The target is a bacterial protein containing a JAB1/MPN/MOV34 metalloenzyme domain. The site is a patch of helices and neighboring loops where aromatic and aliphatic side chains lie among charged ones, most of them acidic.

Target sequence: MRGRIEVDAQQPPIPVPTAVLNEVFAHAREAEPEECCGLITGADDAPYRHVVRCRNDMTLWHQRDPAAHPRDGRDGFYMNELDYLRAEDEAAARGERVTCVYHSHVEAGAYFSEMDQDFAGQPLFPFPDAHHLVVSVVGGKVVDQAIFRRDEQSGRFVGRLVAHGRS

The starting design is a helical minibinder of 75 residues: MTEEEKEEADIFFDIVLGFALDKADKGELDSEEEFKLKRILLLIRKAMKTESIEEFEKAKDKFFEFLEEYKKKKK

All structures and binding effects described here are predicted by computation, and none is measured.

The first variant combines D14N in the binder's first helix with F35W and R45E in its second, and is computed to be unfavorable. In the starting design, binder Asp14 lies near the like-charged target Asp89, Phe35 rests against target Trp61, and Arg45 forms a salt bridge with target Glu88. The variant has no reliable bound model. A glutamate facing Glu88 plausibly costs more than neutralizing Asp14 gains, although the mutations are not separated. The starting sequence remains the working design.

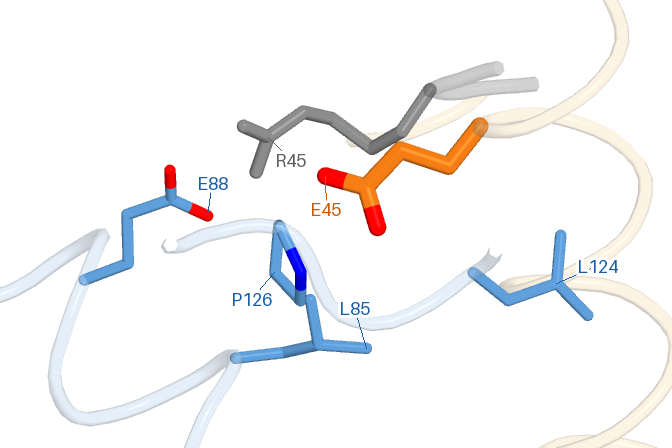
R45E is shown with target Leu85, Glu88, Leu124 and Pro126, with the old side chain gray, the new one orange and target residues blue. These views use one predicted model apiece and draw its polar contacts as dashes; the text counts only contacts that most of the models share.

F35Y, made alone in the second helix, is computed to be strongly favorable. The tyrosine only grazes target Trp61, where the phenylalanine packed, so the local contact does not explain the gain. Elsewhere, binder Ser31 now packs against target Arg64, Leu43 meets target Leu124, and Lys49 pairs with target Glu88. Binder Glu34 loses target Asn80 and Leu82, and Leu42 loses target Glu81. The benefit may come from this redistribution along the helix. F35Y enters the working design.

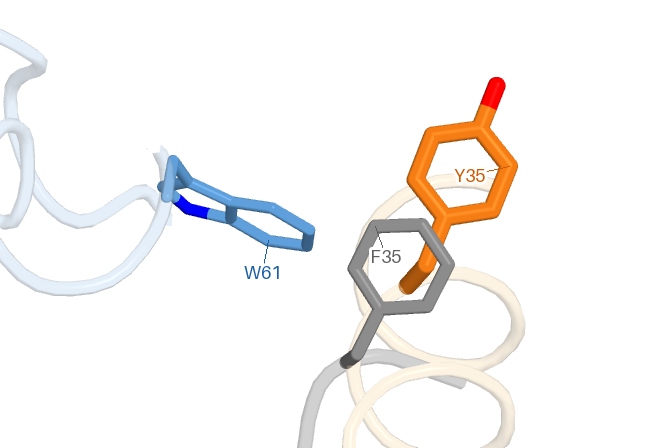
F35Y is shown beside target Trp61.

The next variant carries L17V in the first helix and L43K and K49R in the second. It is computed to be strongly unfavorable, and no dependable complex emerges. Binder Leu17 makes only glancing contacts in the working design, but Leu43 lies against target Leu124, and Lys49 both pairs with target Glu88 and hydrogen bonds to the backbone of Pro126. Placing a charge against Leu124 is a likely liability, though the other mutations may contribute. None is kept.

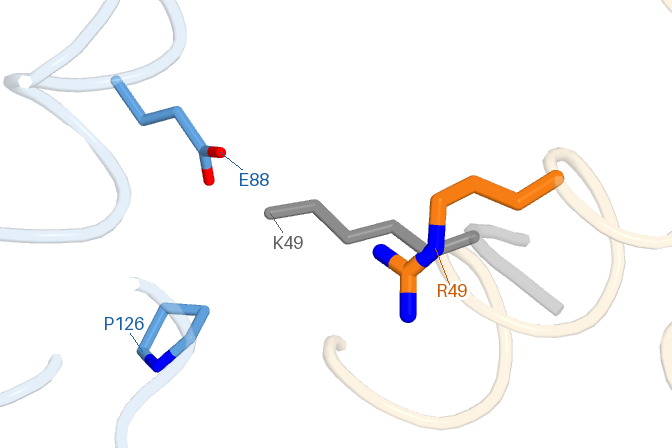
K49R is shown with target Glu88 and Pro126.

For L21S, in the first helix, the computed effect is strongly favorable. The leucine packs against target Leu82 and Arg86, whereas the serine hydrogen bonds to Arg86, and binder Leu17 now packs against that arginine. A small polar side chain appears to suit this charged neighbor better than a bulky nonpolar one. The working design now carries F35Y and L21S.

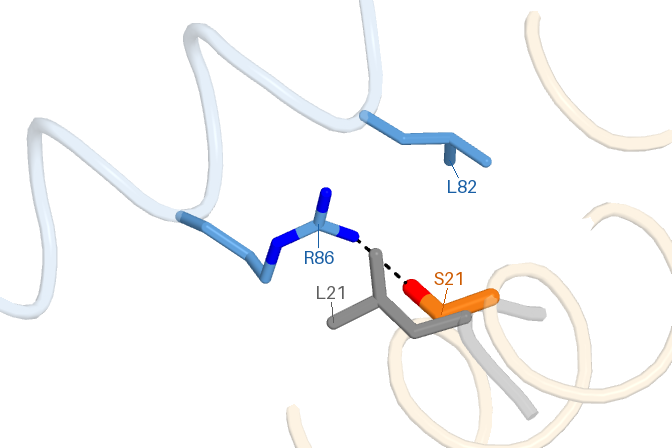
L21S is shown with target Leu82 and Arg86.

S31F and R45K in the second helix, together with K71Y in the third, are computed to be strongly unfavorable. Phe31 lies against target Trp61 and Arg64 but cannot make the serine's hydrogen bond to Arg64. Lys45 keeps target Leu85 and Glu88 but lacks the arginine's salt bridge to Asp89, perhaps because its compact amine spans neighboring carboxylates less easily. Position 71 has no persistent target contact in either form. Salt bridges also change elsewhere, with binder Asp25 gaining target Arg86 and Lys49 losing target Glu88. The lost polar contacts may explain the result, but no single mutation can be blamed, and the variant is dropped.

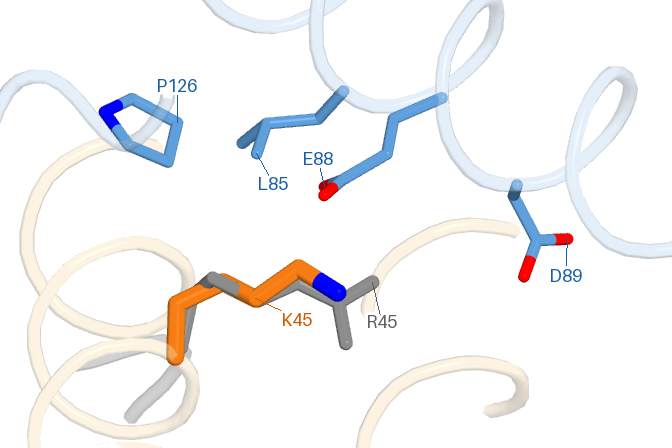
R45K is shown with target Leu85, Glu88, Asp89 and Pro126.

Combining F13W and A20T in the first helix with L41W in the second is computed to be favorable. The binder shifts on the target. Trp13 only brushes target Leu85, where Phe13 packed, and Thr20 gives up the alanine's contact with target Leu82. Position 41 moves from target Leu85 to Glu81 and Leu82, against which its broad indole now rests. Binder Leu17 loses its packing, and Asp14 is no longer close to target Asp89. Meanwhile, the backbones of binder Leu29 and Asp30 gain hydrogen bonds to target Arg64, and Ser31 reaches target Trp61. The interface seems to benefit from relying on the second helix and the loop before it. Credit belongs to the set, and all three mutations join the working design.

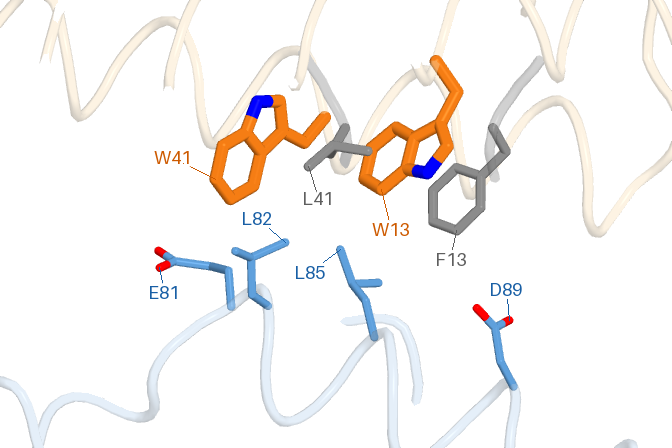
L41W and F13W are shown with target Glu81, Leu82, Leu85 and Asp89.

A variant with S31F and E32D in the second helix and D61E in the third is computed to be strongly unfavorable. In the shifted arrangement, binder Ser31 sits against target Trp61 and Arg64 and hydrogen bonds to Asp65. Phenylalanine retains the packing and adds target His69, but forfeits the hydrogen bond. Binder positions 32 and 61 have no lasting target contact before or after, so suspicion falls on S31F. The working design is unchanged.

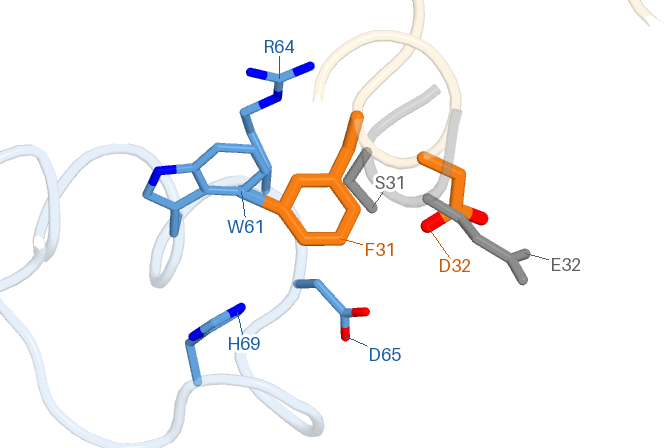
S31F and E32D are shown with target Trp61, Arg64, Asp65 and His69.

E32D by itself is computed to be essentially neutral. Neither acid engages the target consistently from this spot early in the second helix, and shortening the side chain preserves its charge. This suggests that the preceding loss arises from the other mutations. Glu32 stays.

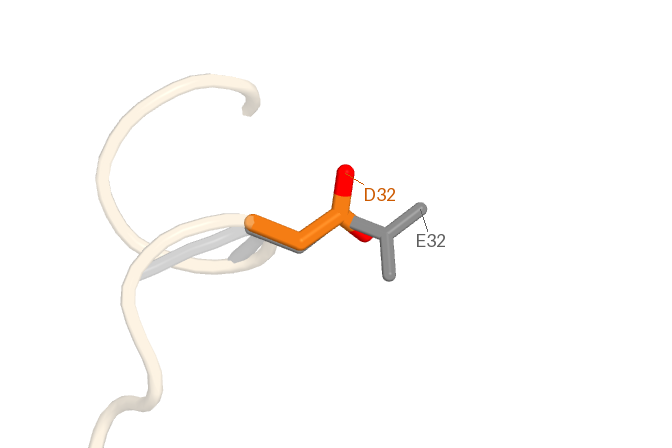
E32D is shown with no target residue near enough to draw.

S31F, K38S and R45K, all in the second helix, give a strongly unfavorable computed result. The binder moves, and Phe31 lies among target Asp57, Leu60, Trp61 and Arg64 without the hydrogen bond to Asp65. Ser38 still touches target Glu81 and hydrogen bonds to the backbone of Leu82, but the lysine's salt bridge to Glu81 is gone. Lys45 keeps target Glu88 and meets Pro126 while losing Leu85 and Asp89. The binder loop also releases target Arg64. New contacts, including a salt bridge from binder Glu32 to that arginine, apparently do not compensate. The set is discarded.

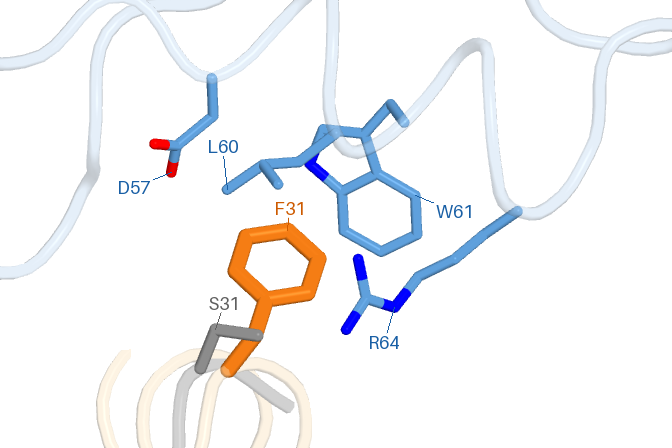
S31F is shown with target Asp57, Leu60, Trp61 and Arg64, with the old binder superimposed on the new pose.

T20A, which restores the original residue in the first helix, is computed to be strongly unfavorable. The variant cannot be placed on the target with confidence, and since Thr20 has no persistent target contact, the contacts offer no explanation. Alanine is compatible with the earlier bound models, so any need for threonine probably depends on the accompanying Trp13 and Trp41. Thr20 is retained.

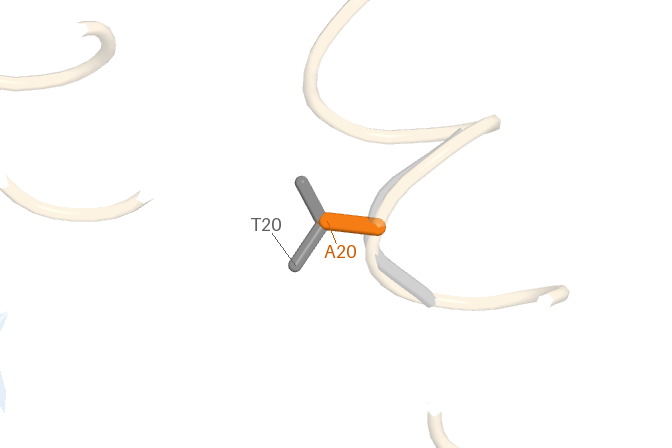
T20A is shown with the variant overlaid on the earlier design's pose and no target residue within drawing range.

D30P in the loop, with E34N and R39K in the second helix, is computed to be strongly unfavorable and yields no trustworthy bound structure. In the working design, the Asp30 backbone hydrogen bonds to target Arg64, while Glu34 pairs with that arginine and rests on target Trp61. Binder Arg39 forms a salt bridge with target Glu81 and lies against Leu124. Proline restricts the backbone, asparagine removes a charge, and lysine changes the reach of a cation. Any of these could matter, and none is carried forward.

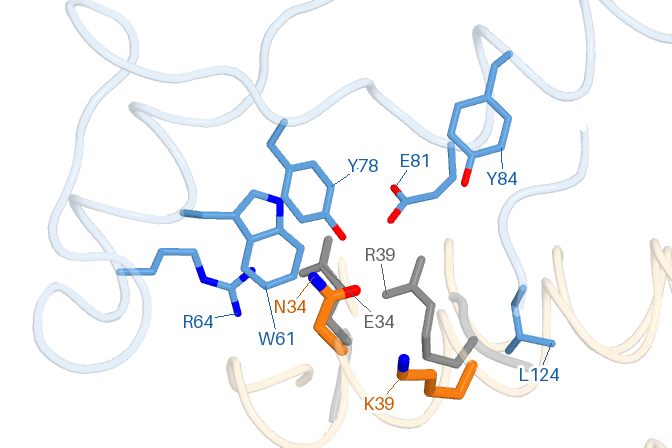
R39K and E34N are overlaid on the earlier design's pose, with target Trp61, Arg64, Tyr78, Glu81, Tyr84 and Leu124.

Bringing T20A, S31F and R45K together is computed to be strongly unfavorable. The bound arrangement is too uncertain to assign new contacts. The variant removes Thr20, the Ser31 hydroxyl that bonds to target Asp65, and the arginine that spans target Glu88 and Asp89. Because T20A alone produces a large loss, this says little about the other two mutations. The working design stands.

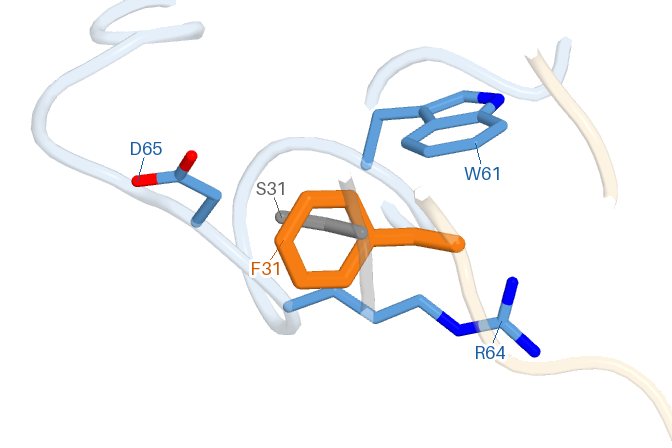
S31F is shown with target Trp61, Arg64 and Asp65.

On its own, S31F is computed to be strongly unfavorable. The ring packs against target Trp61 and His69, and binder Leu17 gains target Leu82, but the serine's contact with Arg64 and its hydrogen bond to Asp65 disappear. Wherever Phe31 can be modelled at the interface, it costs a hydrogen bond, which suggests that added nonpolar surface is a poor substitute at the start of this helix. Ser31 is kept.

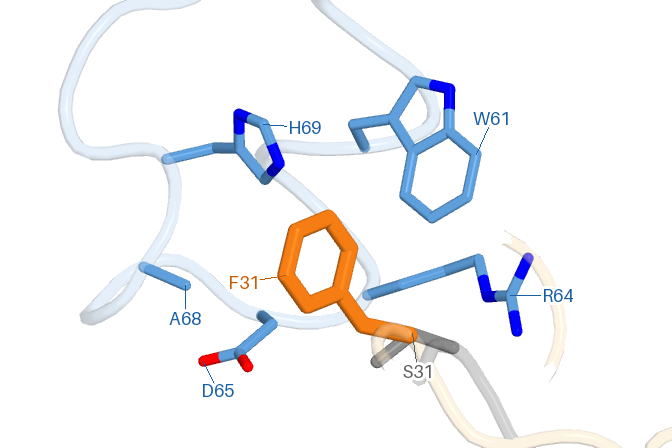
S31F is shown with target Trp61, Arg64, Asp65, Ala68 and His69.

In the third helix, E57L has a strongly unfavorable computed effect. Neither residue makes sustained contact with the target, so the interface does not account for it. Replacing a charged side chain with a hydrophobic one might disturb the binder's own fold, but that is conjecture. Glu57 remains.

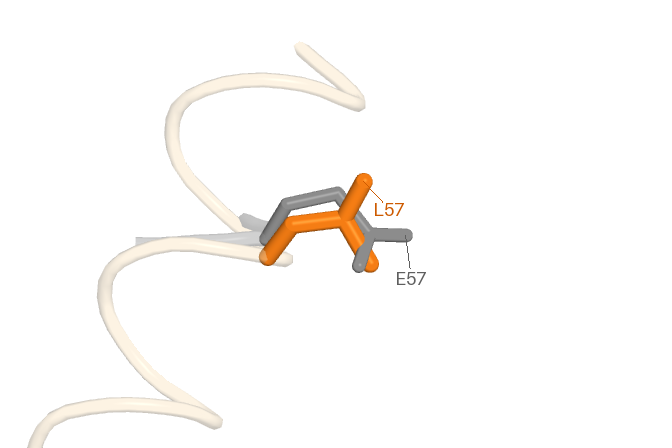
E57L is shown without target residues, as none lies close enough.

K38S alone, in the second helix, is computed to be strongly unfavorable and leaves no convincing model of the complex. Binder Lys38 both packs against target Glu81 and forms a salt bridge with it. Serine is short and uncharged, and the earlier variant containing Ser38 lacks that bridge, so the missing charge pair is a reasonable explanation. Lys38 is retained.

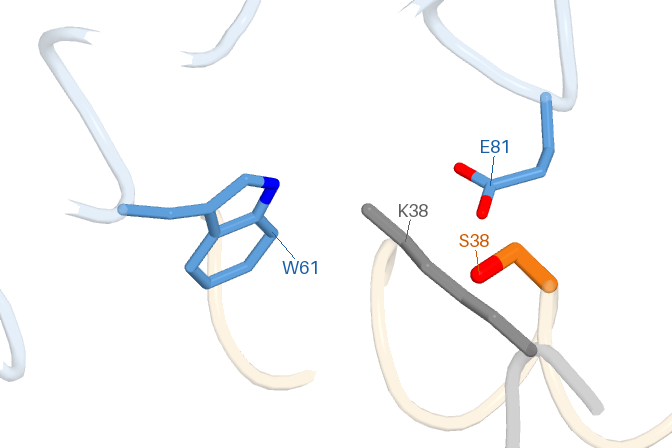
K38S is shown with target Trp61 and Glu81.

The best design overall carries F13W, A20T, L21S, F35Y and L41W. It is computed to be far more favorable than the start, and its interface is predicted with confidence.

Final sequence: MTEEEKEEADIFWDIVLGFTSDKADKGELDSEEEYKLKRIWLLIRKAMKTESIEEFEKAKDKFFEFLEEYKKKKK

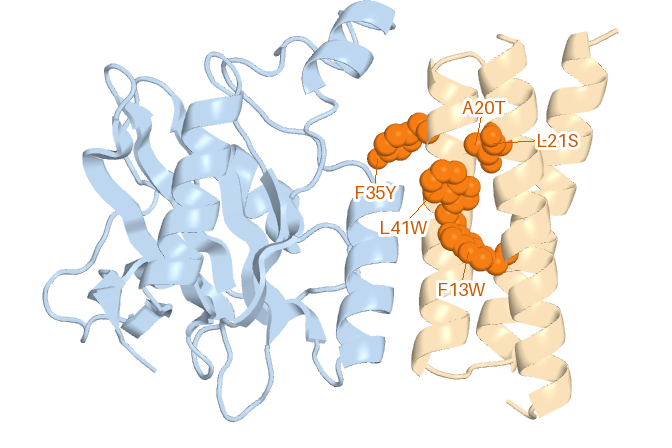
The final complex is shown with the target pale blue, the binder pale orange, and side chains that differ from the start as orange spheres.

Against this target, the predictions favor an interface carried by the binder's second helix and the loop leading into it. At one end, the backbones of Leu29 and Asp30 and the acidic Glu34 hold target Arg64, while a small hydrogen-bonding residue at 31 meets target Asp65. Tyrosine is preferred to phenylalanine at 35, and in the final model it lies against target Trp61 and Tyr78. Binder Trp41, Leu42 and Leu43 supply nonpolar surface for target Leu82, Tyr84, Leu85 and Leu124, although their individual contributions are not isolated. Long cationic side chains match the target's acids, with Lys38 and Arg39 at Glu81, Arg45 at Glu88 and Asp89, and Lys49 at Glu88.

The predictions disfavor phenylalanine at 31 and serine at 38, and combined mutations suggest caution with an acid or lysine at 45 and a charge at 43. They also favor serine over leucine at 21 and the retention of Thr20 and Glu57, so a position without a steady target contact in the final model is not necessarily free to change.